Designing a minibinder against a Sulfobacillus isoleucine patch protein

The target is a carbonic anhydrase or acetyltransferase of the isoleucine patch superfamily, from Sulfobacillus.

Target sequence: MLLKFGEFYPEVGQPIFVAPGSYIIGQVMLGNYVSVWFNAVIRADSAPITIGTGTNIQDNVSIHADPGFPCSIGQNVTVGHNAVIHGAQIASDVLVGMGAIVMNGAKIHPRVLIAAGSLIPQGMEVPEGMLVQGRPARVVRALTEQEIDGIVKSAQHYQQLWIKQGWHFR

Starting minibinder: GELDEEMEQKIKEFVENGVALLKSAEEDVANGEMTEEELEKMKANIAADFQTFLAKMQREYEERLAQ

The two are predicted to dock like this:
Amino acid sequence: MLLKFGEFYPEVGQPIFVAPGSYIIGQVMLGNYVSVWFNAVIRADSAPITIGTGTNIQDNVSIHADPGFPCSIGQNVTVGHNAVIHGAQIASDVLVGMGAIVMNGAKIHPRVLIAAGSLIPQGMEVPEGMLVQGRPARVVRALTEQEIDGIVKSAQHYQQLWIKQGWHFR
Amino acid sequence: GELDEEMEQKIKEFVENGVALLKSAEEDVANGEMTEEELEKMKANIAADFQTFLAKMQREYEERLAQ
Repeated sequence: MLLKFGEFYPEVGQPIFVAPGSYIIGQVMLGNYVSVWFNAVIRADSAPITIGTGTNIQDNVSIHADPGFPCSIGQNVTVGHNAVIHGAQIASDVLVGMGAIVMNGAKIHPRVLIAAGSLIPQGMEVPEGMLVQGRPARVVRALTEQEIDGIVKSAQHYQQLWIKQGWHFR
Repeated sequence: GELDEEMEQKIKEFVENGVALLKSAEEDVANGEMTEEELEKMKANIAADFQTFLAKMQREYEERLAQ
């Protein structure tokens, strides 16, 4: 469900998928091939939220922003079930593991894997190509080429799921 | 101009993503993870999406030129 907040209504690309039970509110910009899965909430009532081409926002994900902390998510990002993205800058080709929390001012560079259940503290900067995990999260090691390929494949497979079903938002 | 270049880049991005999706789907068919019927359905949906996208880009281009 798309809702206006103040003067802002979500701007969406084509094609996209917006699942039942999801809410997209206010100053939200969705790129092409974006999918927002069941019961996800994307609420831009305090600062803008942008989500790039090919990104999937899985079931029960919450995305919000605070004044001075806009949220941006790049291309072909996977945001796993029940993750919380709050006022963070996430680059392209990132995998946010299920149940992870990414807090205000965090800066996640390309080709990062955030392990499931991790907590990325406010303002933490994660360098390109790293595995990060824990509560609070620590950079553990560089990802292998196979792991980076897996991130790319994840975004592609999620796009294939709704495209082959014909679940296009009209 | 800047407008022409912006629209070309959007079209390029759309096409590149669609091609990547189809290539990945073809690999999945070869590996037994997707059926030929599912692949054909996906191709049809992507083709329809491209036509819809082009129509949207044309309308936006004309609207911005009229400003």

Every structure and outcome here comes from computational prediction, not from a laboratory measurement.

The first mutant, F14P in the binder's first helix, is predicted to diminish binding sharply. Binder F14 rests against target P15, N32 and Y33, and with proline there the binder has no reliable placement. Losing the ring and straining the helix could both contribute. The starting design stays.

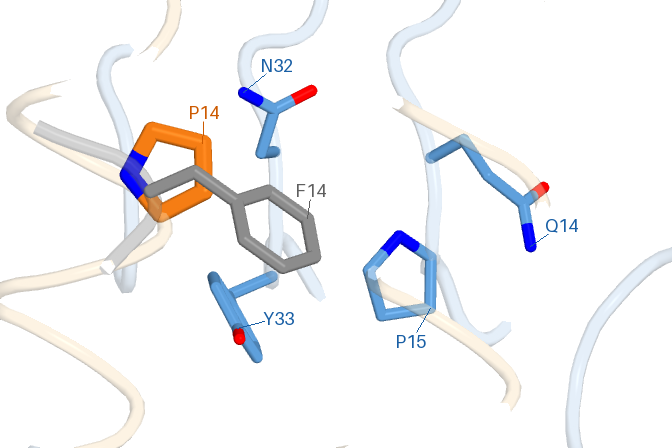
F14P laid onto the earlier pose near target Q14, P15, N32 and Y33, with the old side chain gray, the new one orange and target residues blue. Each close-up shows one of several predicted models, with close polar atoms joined by dashes; a bond that most other predictions lack is treated as absent in the text.

K41F, in the second helix, is computed to be highly unfavorable and is dropped. The lysine only grazes target K164, yet the mutant cannot be positioned with confidence. So slight a contact does not explain the loss.

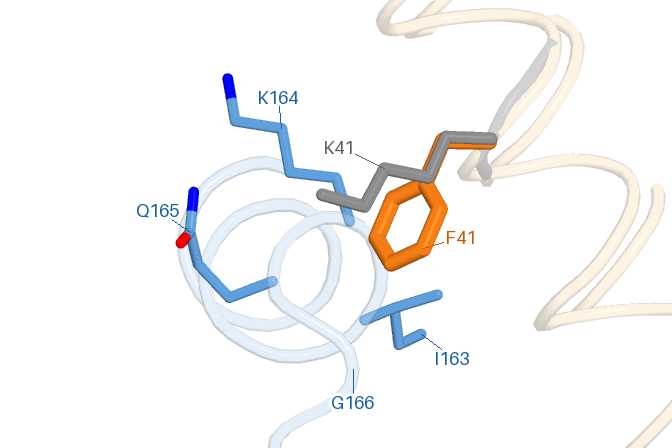
K41F laid onto the earlier pose, beside target I163, K164, Q165 and G166.

The neighboring replacement M42H is predicted to impair binding severely. Binder M42 lies against Q160 and K164 on a target helix, whereas the histidine mutant finds no convincing fit. A polar ring may be a poor partner for the hydrocarbon stretches of those side chains. Methionine stays.

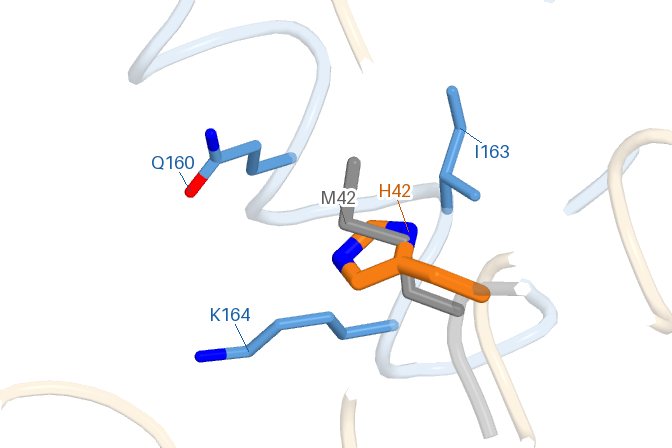
M42H with target Q160, I163 and K164.

F53Y, in the second helix, is predicted to improve binding. Both rings only brush target Q14 and N32. Elsewhere, binder S24 gains a hydrogen bond to target Q156, while binder T52 leaves target Q14 and binder K56 loses its hydrogen bond to the backbone of target V12. These shifts do not clearly explain the benefit of the added hydroxyl. This mutant becomes the best design so far.

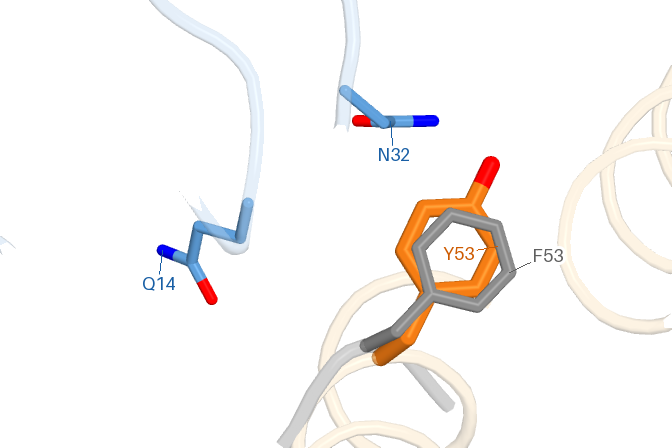
F53Y with target Q14 and N32.

M7F/F14H/S24V, all in the first helix, is computed to be unfavorable and is set aside. Binder position 7 has no lasting contact before or after, and H14 gives up the packing against target P15, N32 and Y33. Valine cannot make the serine's hydrogen bonds to target Q156 and Q160, and it meets target G166 and H168 as the binder adopts a different pose. No single replacement can be blamed.

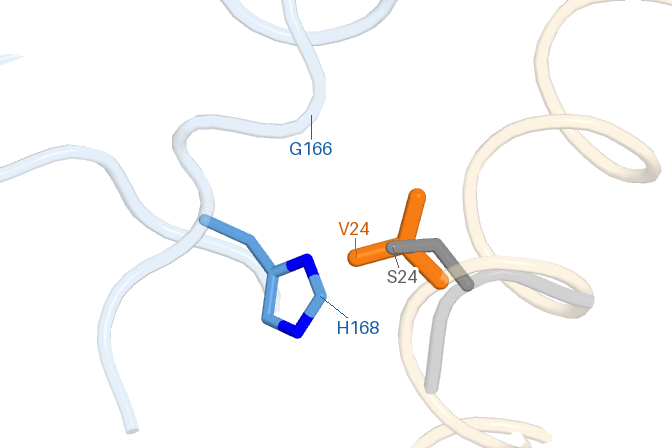
S24V near target G166 and H168, with the old binder laid onto the new pose.

M42F/I46M/D49E, along the second helix, leaves predicted binding about the same. Binder F42 adds target I163 to the methionine's partners, and M46 reaches target Y33 and I163, where isoleucine only skimmed I163. Binder E49 stays against target P15 but hydrogen bonds to Q14 instead of H168. The extra packing brings no net gain, and the replacements are not kept.

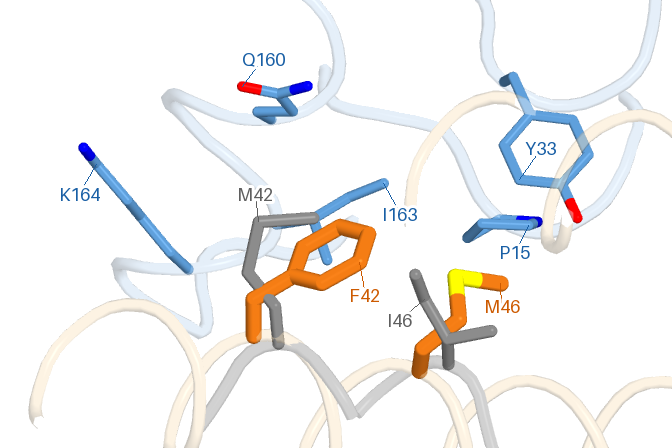
M42F/I46M with target P15, Y33, Q160, I163 and K164.

N17R/E38D/N45F is predicted to diminish binding greatly and is discarded. Binder R17, in the first helix, trades a hydrogen bond with target Q159 for one with N76. In the second helix, the shorter D38 still touches target K164 but loses the salt bridge. Binder F45 spreads over target P15, W162, I163, G166 and H168, giving up the asparagine's hydrogen bond to the I163 backbone. The lost polar contacts may outweigh the new packing, though the individual effects cannot be separated.

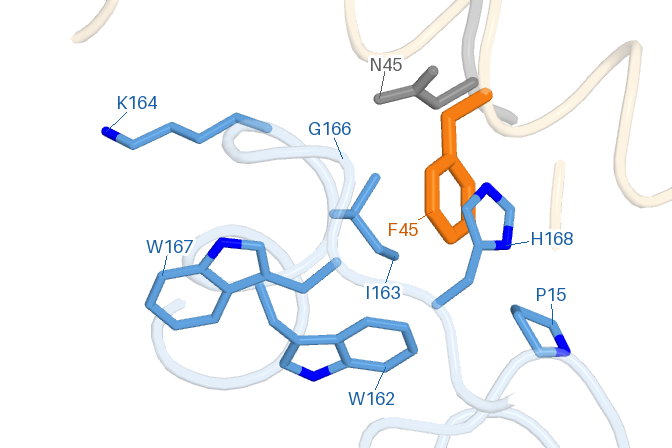
N45F among target P15, W162, I163, G166 and H168.

M42F alone is computed to be roughly neutral and is not adopted. The ring keeps target Q160 and K164 and adds I163. Set beside M42H, this suggests that the position accepts a ring as long as it is nonpolar.

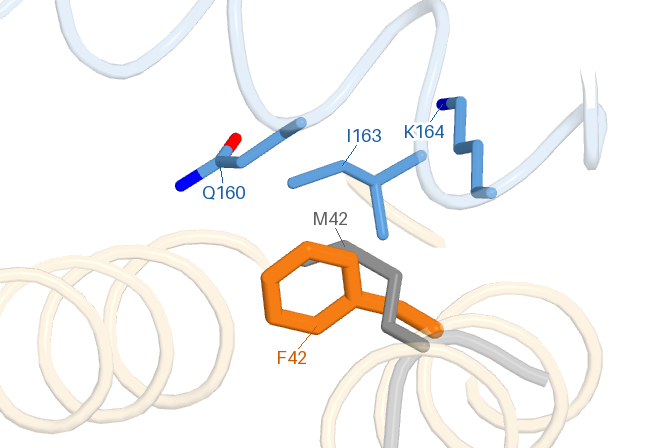
M42F with target Q160, I163 and K164.

With F14M, binding is predicted to be heavily impaired. The binder no longer settles reliably on the target, so F14 is retained. Methionine is hydrophobic and suits a helix, which suggests that, in this design, the patch formed by target P15, N32 and Y33 needs a broad, flat ring.

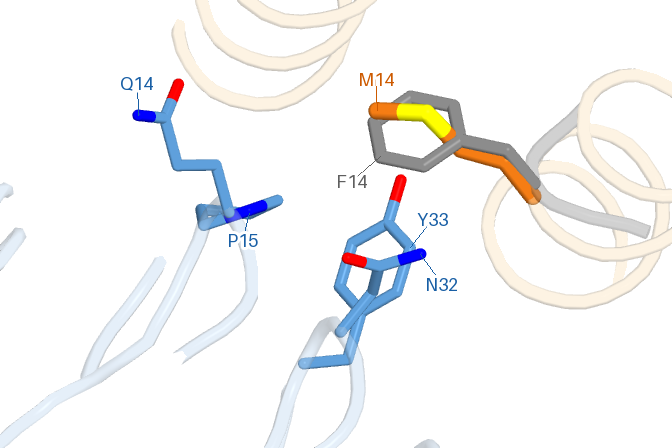
F14M laid onto the earlier pose, near target Q14, P15, N32 and Y33.

The charge reversal E38R is computed to be strongly unfavorable. Binder E38 forms a salt bridge with target K164, and the arginine mutant yields no trustworthy complex. Putting a positive charge beside that lysine probably turns attraction into repulsion. Glutamate stays.

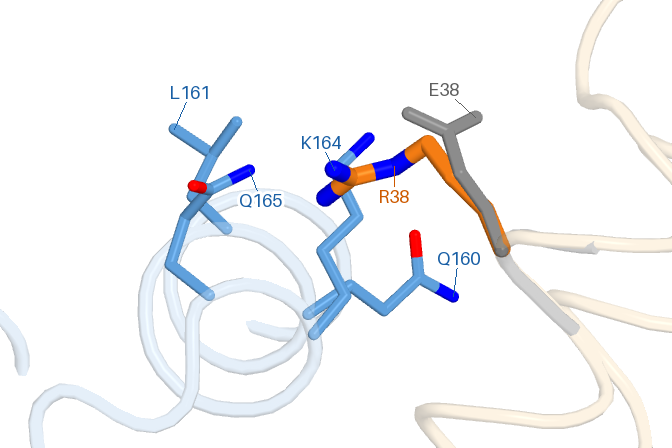
E38R laid onto the earlier pose, beside target Q160, L161, K164 and Q165.

L21V/A25E/E27D, in the first helix, is predicted to impair binding drastically and is rejected. In the best design so far, L21 nestles against target Y33, Q156 and Q159, A25 lightly touches target Q160, and E27 pairs with target K153. The mutant's placement is uncertain. Shorter side chains at 21 and 27 might fall short of their partners, and glutamate at 25 might crowd the interface.

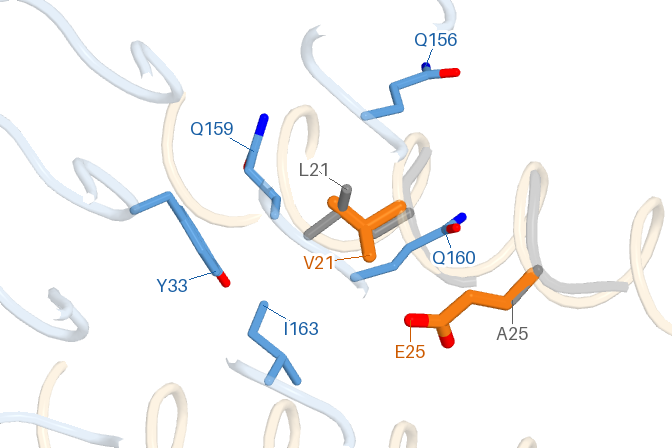
L21V/A25E laid onto the earlier pose, with target Y33, Q156, Q159, Q160 and I163.

D28L/D49I/Y53Q is also computed to be very unfavorable and is not carried forward. Binder D28 makes only glancing contact with target Q160, as does binder Y53 with target Q14 and N32. Binder D49 lies against target P15 and hydrogen bonds to H168, a bond isoleucine's side chain cannot make. With no dependable pose for the mutant, the cause remains unresolved.

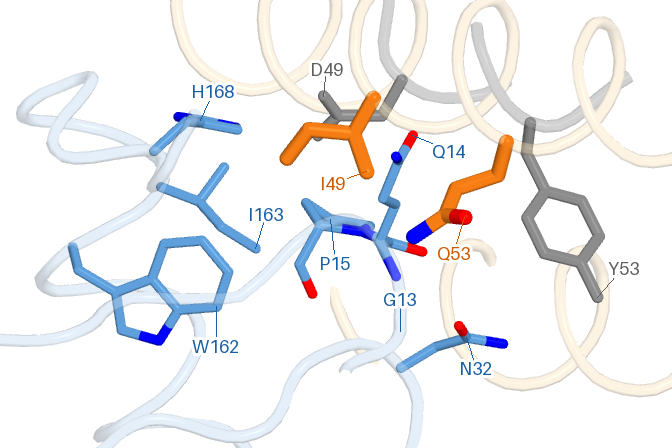
D49I/Y53Q laid onto the earlier pose, near target Q14, P15, N32, I163 and H168.

F14Y/E27D/E38W is predicted to diminish binding steeply and is dropped. It adds a hydroxyl to the ring facing target P15, N32 and Y33, shortens the acid paired with target K153, and removes the acid paired with target K164. No clear binding arrangement emerges. Losing binder E38 is a plausible cause, given E38R, so tyrosine at 14 cannot be judged separately.

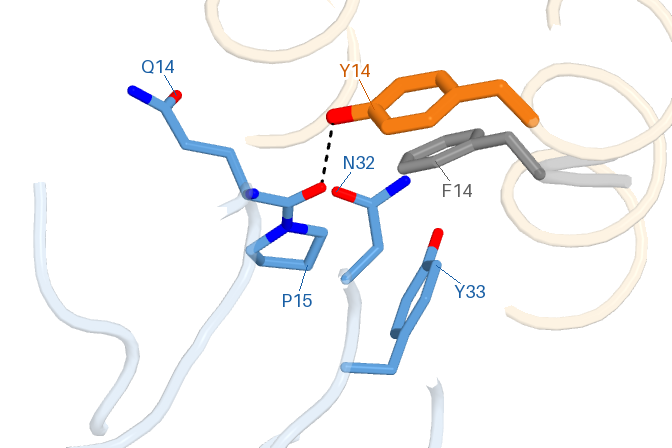
F14Y with target Q14, P15, N32 and Y33.

I46V, in the second helix, makes little difference to predicted binding and is not kept. The smaller valine loses a faint contact with target I163, which binder M42 now touches. The hydrogen bond from binder S24 to target Q156 also disappears, suggesting that neither lost contact matters much.

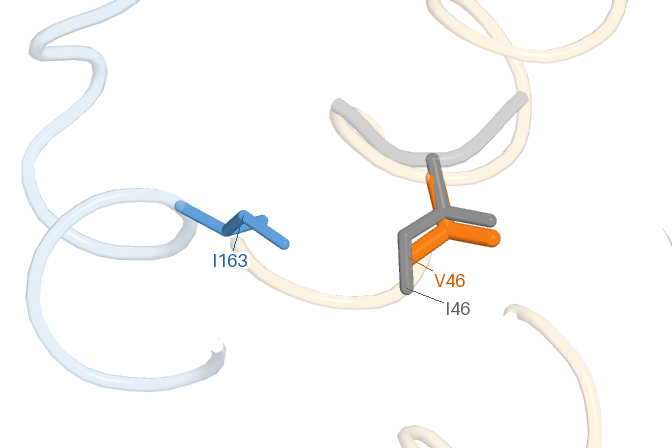
I46V with target I163.

N17H/D49F/F50T is predicted to boost binding greatly. Binder H17 keeps the asparagine's contact with target Y33 and its hydrogen bond to Q159, and also reaches target T53. Binder F49 gives up the hydrogen bond to target H168 but covers target Y33 and I163 as well as P15. Binder position 50 makes no steady contact with either side chain. Exchanging a charge for a ring on this largely nonpolar surface is a plausible source of the gain, although no mutant isolates it. All three replacements enter the best design so far.

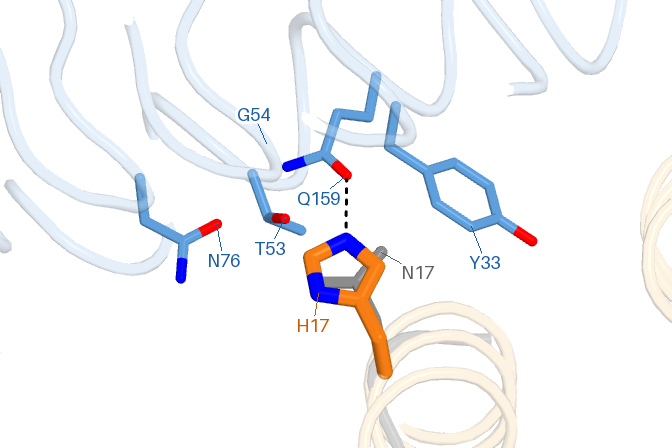
N17H with target Y33, T53, G54, N76 and Q159.

On this new background, F14N is computed to be about neutral and is not adopted. Asparagine only skirts target Q14, N32 and Y33, losing the ring's close packing, while binder F49 gains target W162 and binder T52 meets target Q14. The contrast with F14M may arise because F49 now covers target P15 and Y33, making the ring at 14 less necessary.

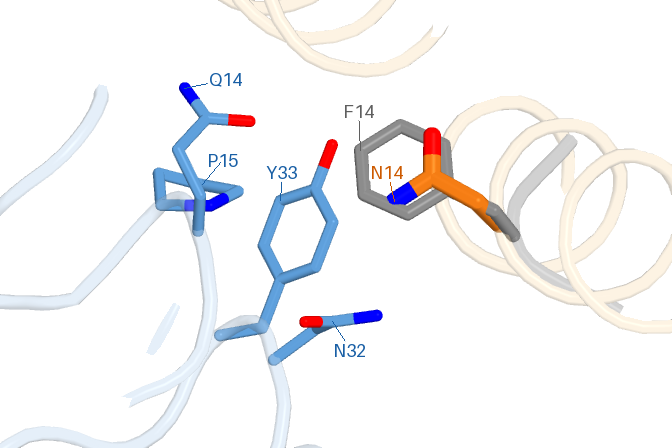
F14N with target Q14, P15, N32 and Y33.

The best design overall carries N17H/D49F/F50T/F53Y. It is predicted to bind far better than the starting design, and its interface is modelled with confidence.

Final sequence: GELDEEMEQKIKEFVEHGVALLKSAEEDVANGEMTEEELEKMKANIAAFTQTYLAKMQREYEERLAQ

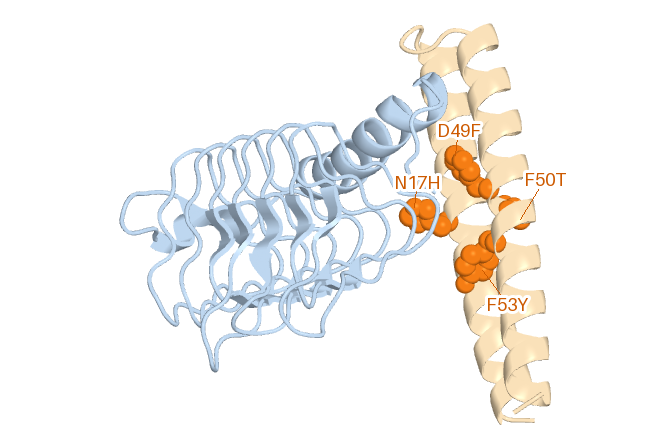
The final complex, with the target pale blue, the binder pale orange and the side chains of N17H/D49F/F50T/F53Y as orange spheres.

The predictions favor aromatic cover for the target surface formed by P15, Y33 and I163, supplied here by binder F14 and F49. While binder position 49 is aspartate, proline or methionine at 14 is very costly, whereas asparagine is tolerated once H17, F49 and T50 are present. Binder position 42 suits a nonpolar side chain, methionine or phenylalanine, against target Q160 and K164. At the edge of the interface, binder position 53 does better with tyrosine than with phenylalanine.

Around this core, the favored design pairs binder E38 with target K164 and binder E27 with target K153, and sets binder L21 against target Y33, Q156 and Q159. Hydrogen bonds link binder H17 to target Q159, binder S24 to target Q156 and Q160, and binder N45 to the backbone of target I163. Of these binder positions, only 38 is tested alone, so the others' needs are less certain. The predictions argue against a positive charge at 38, histidine at 42 and phenylalanine at 41, and suggest that extra packing at 42 and 46 offers little by itself.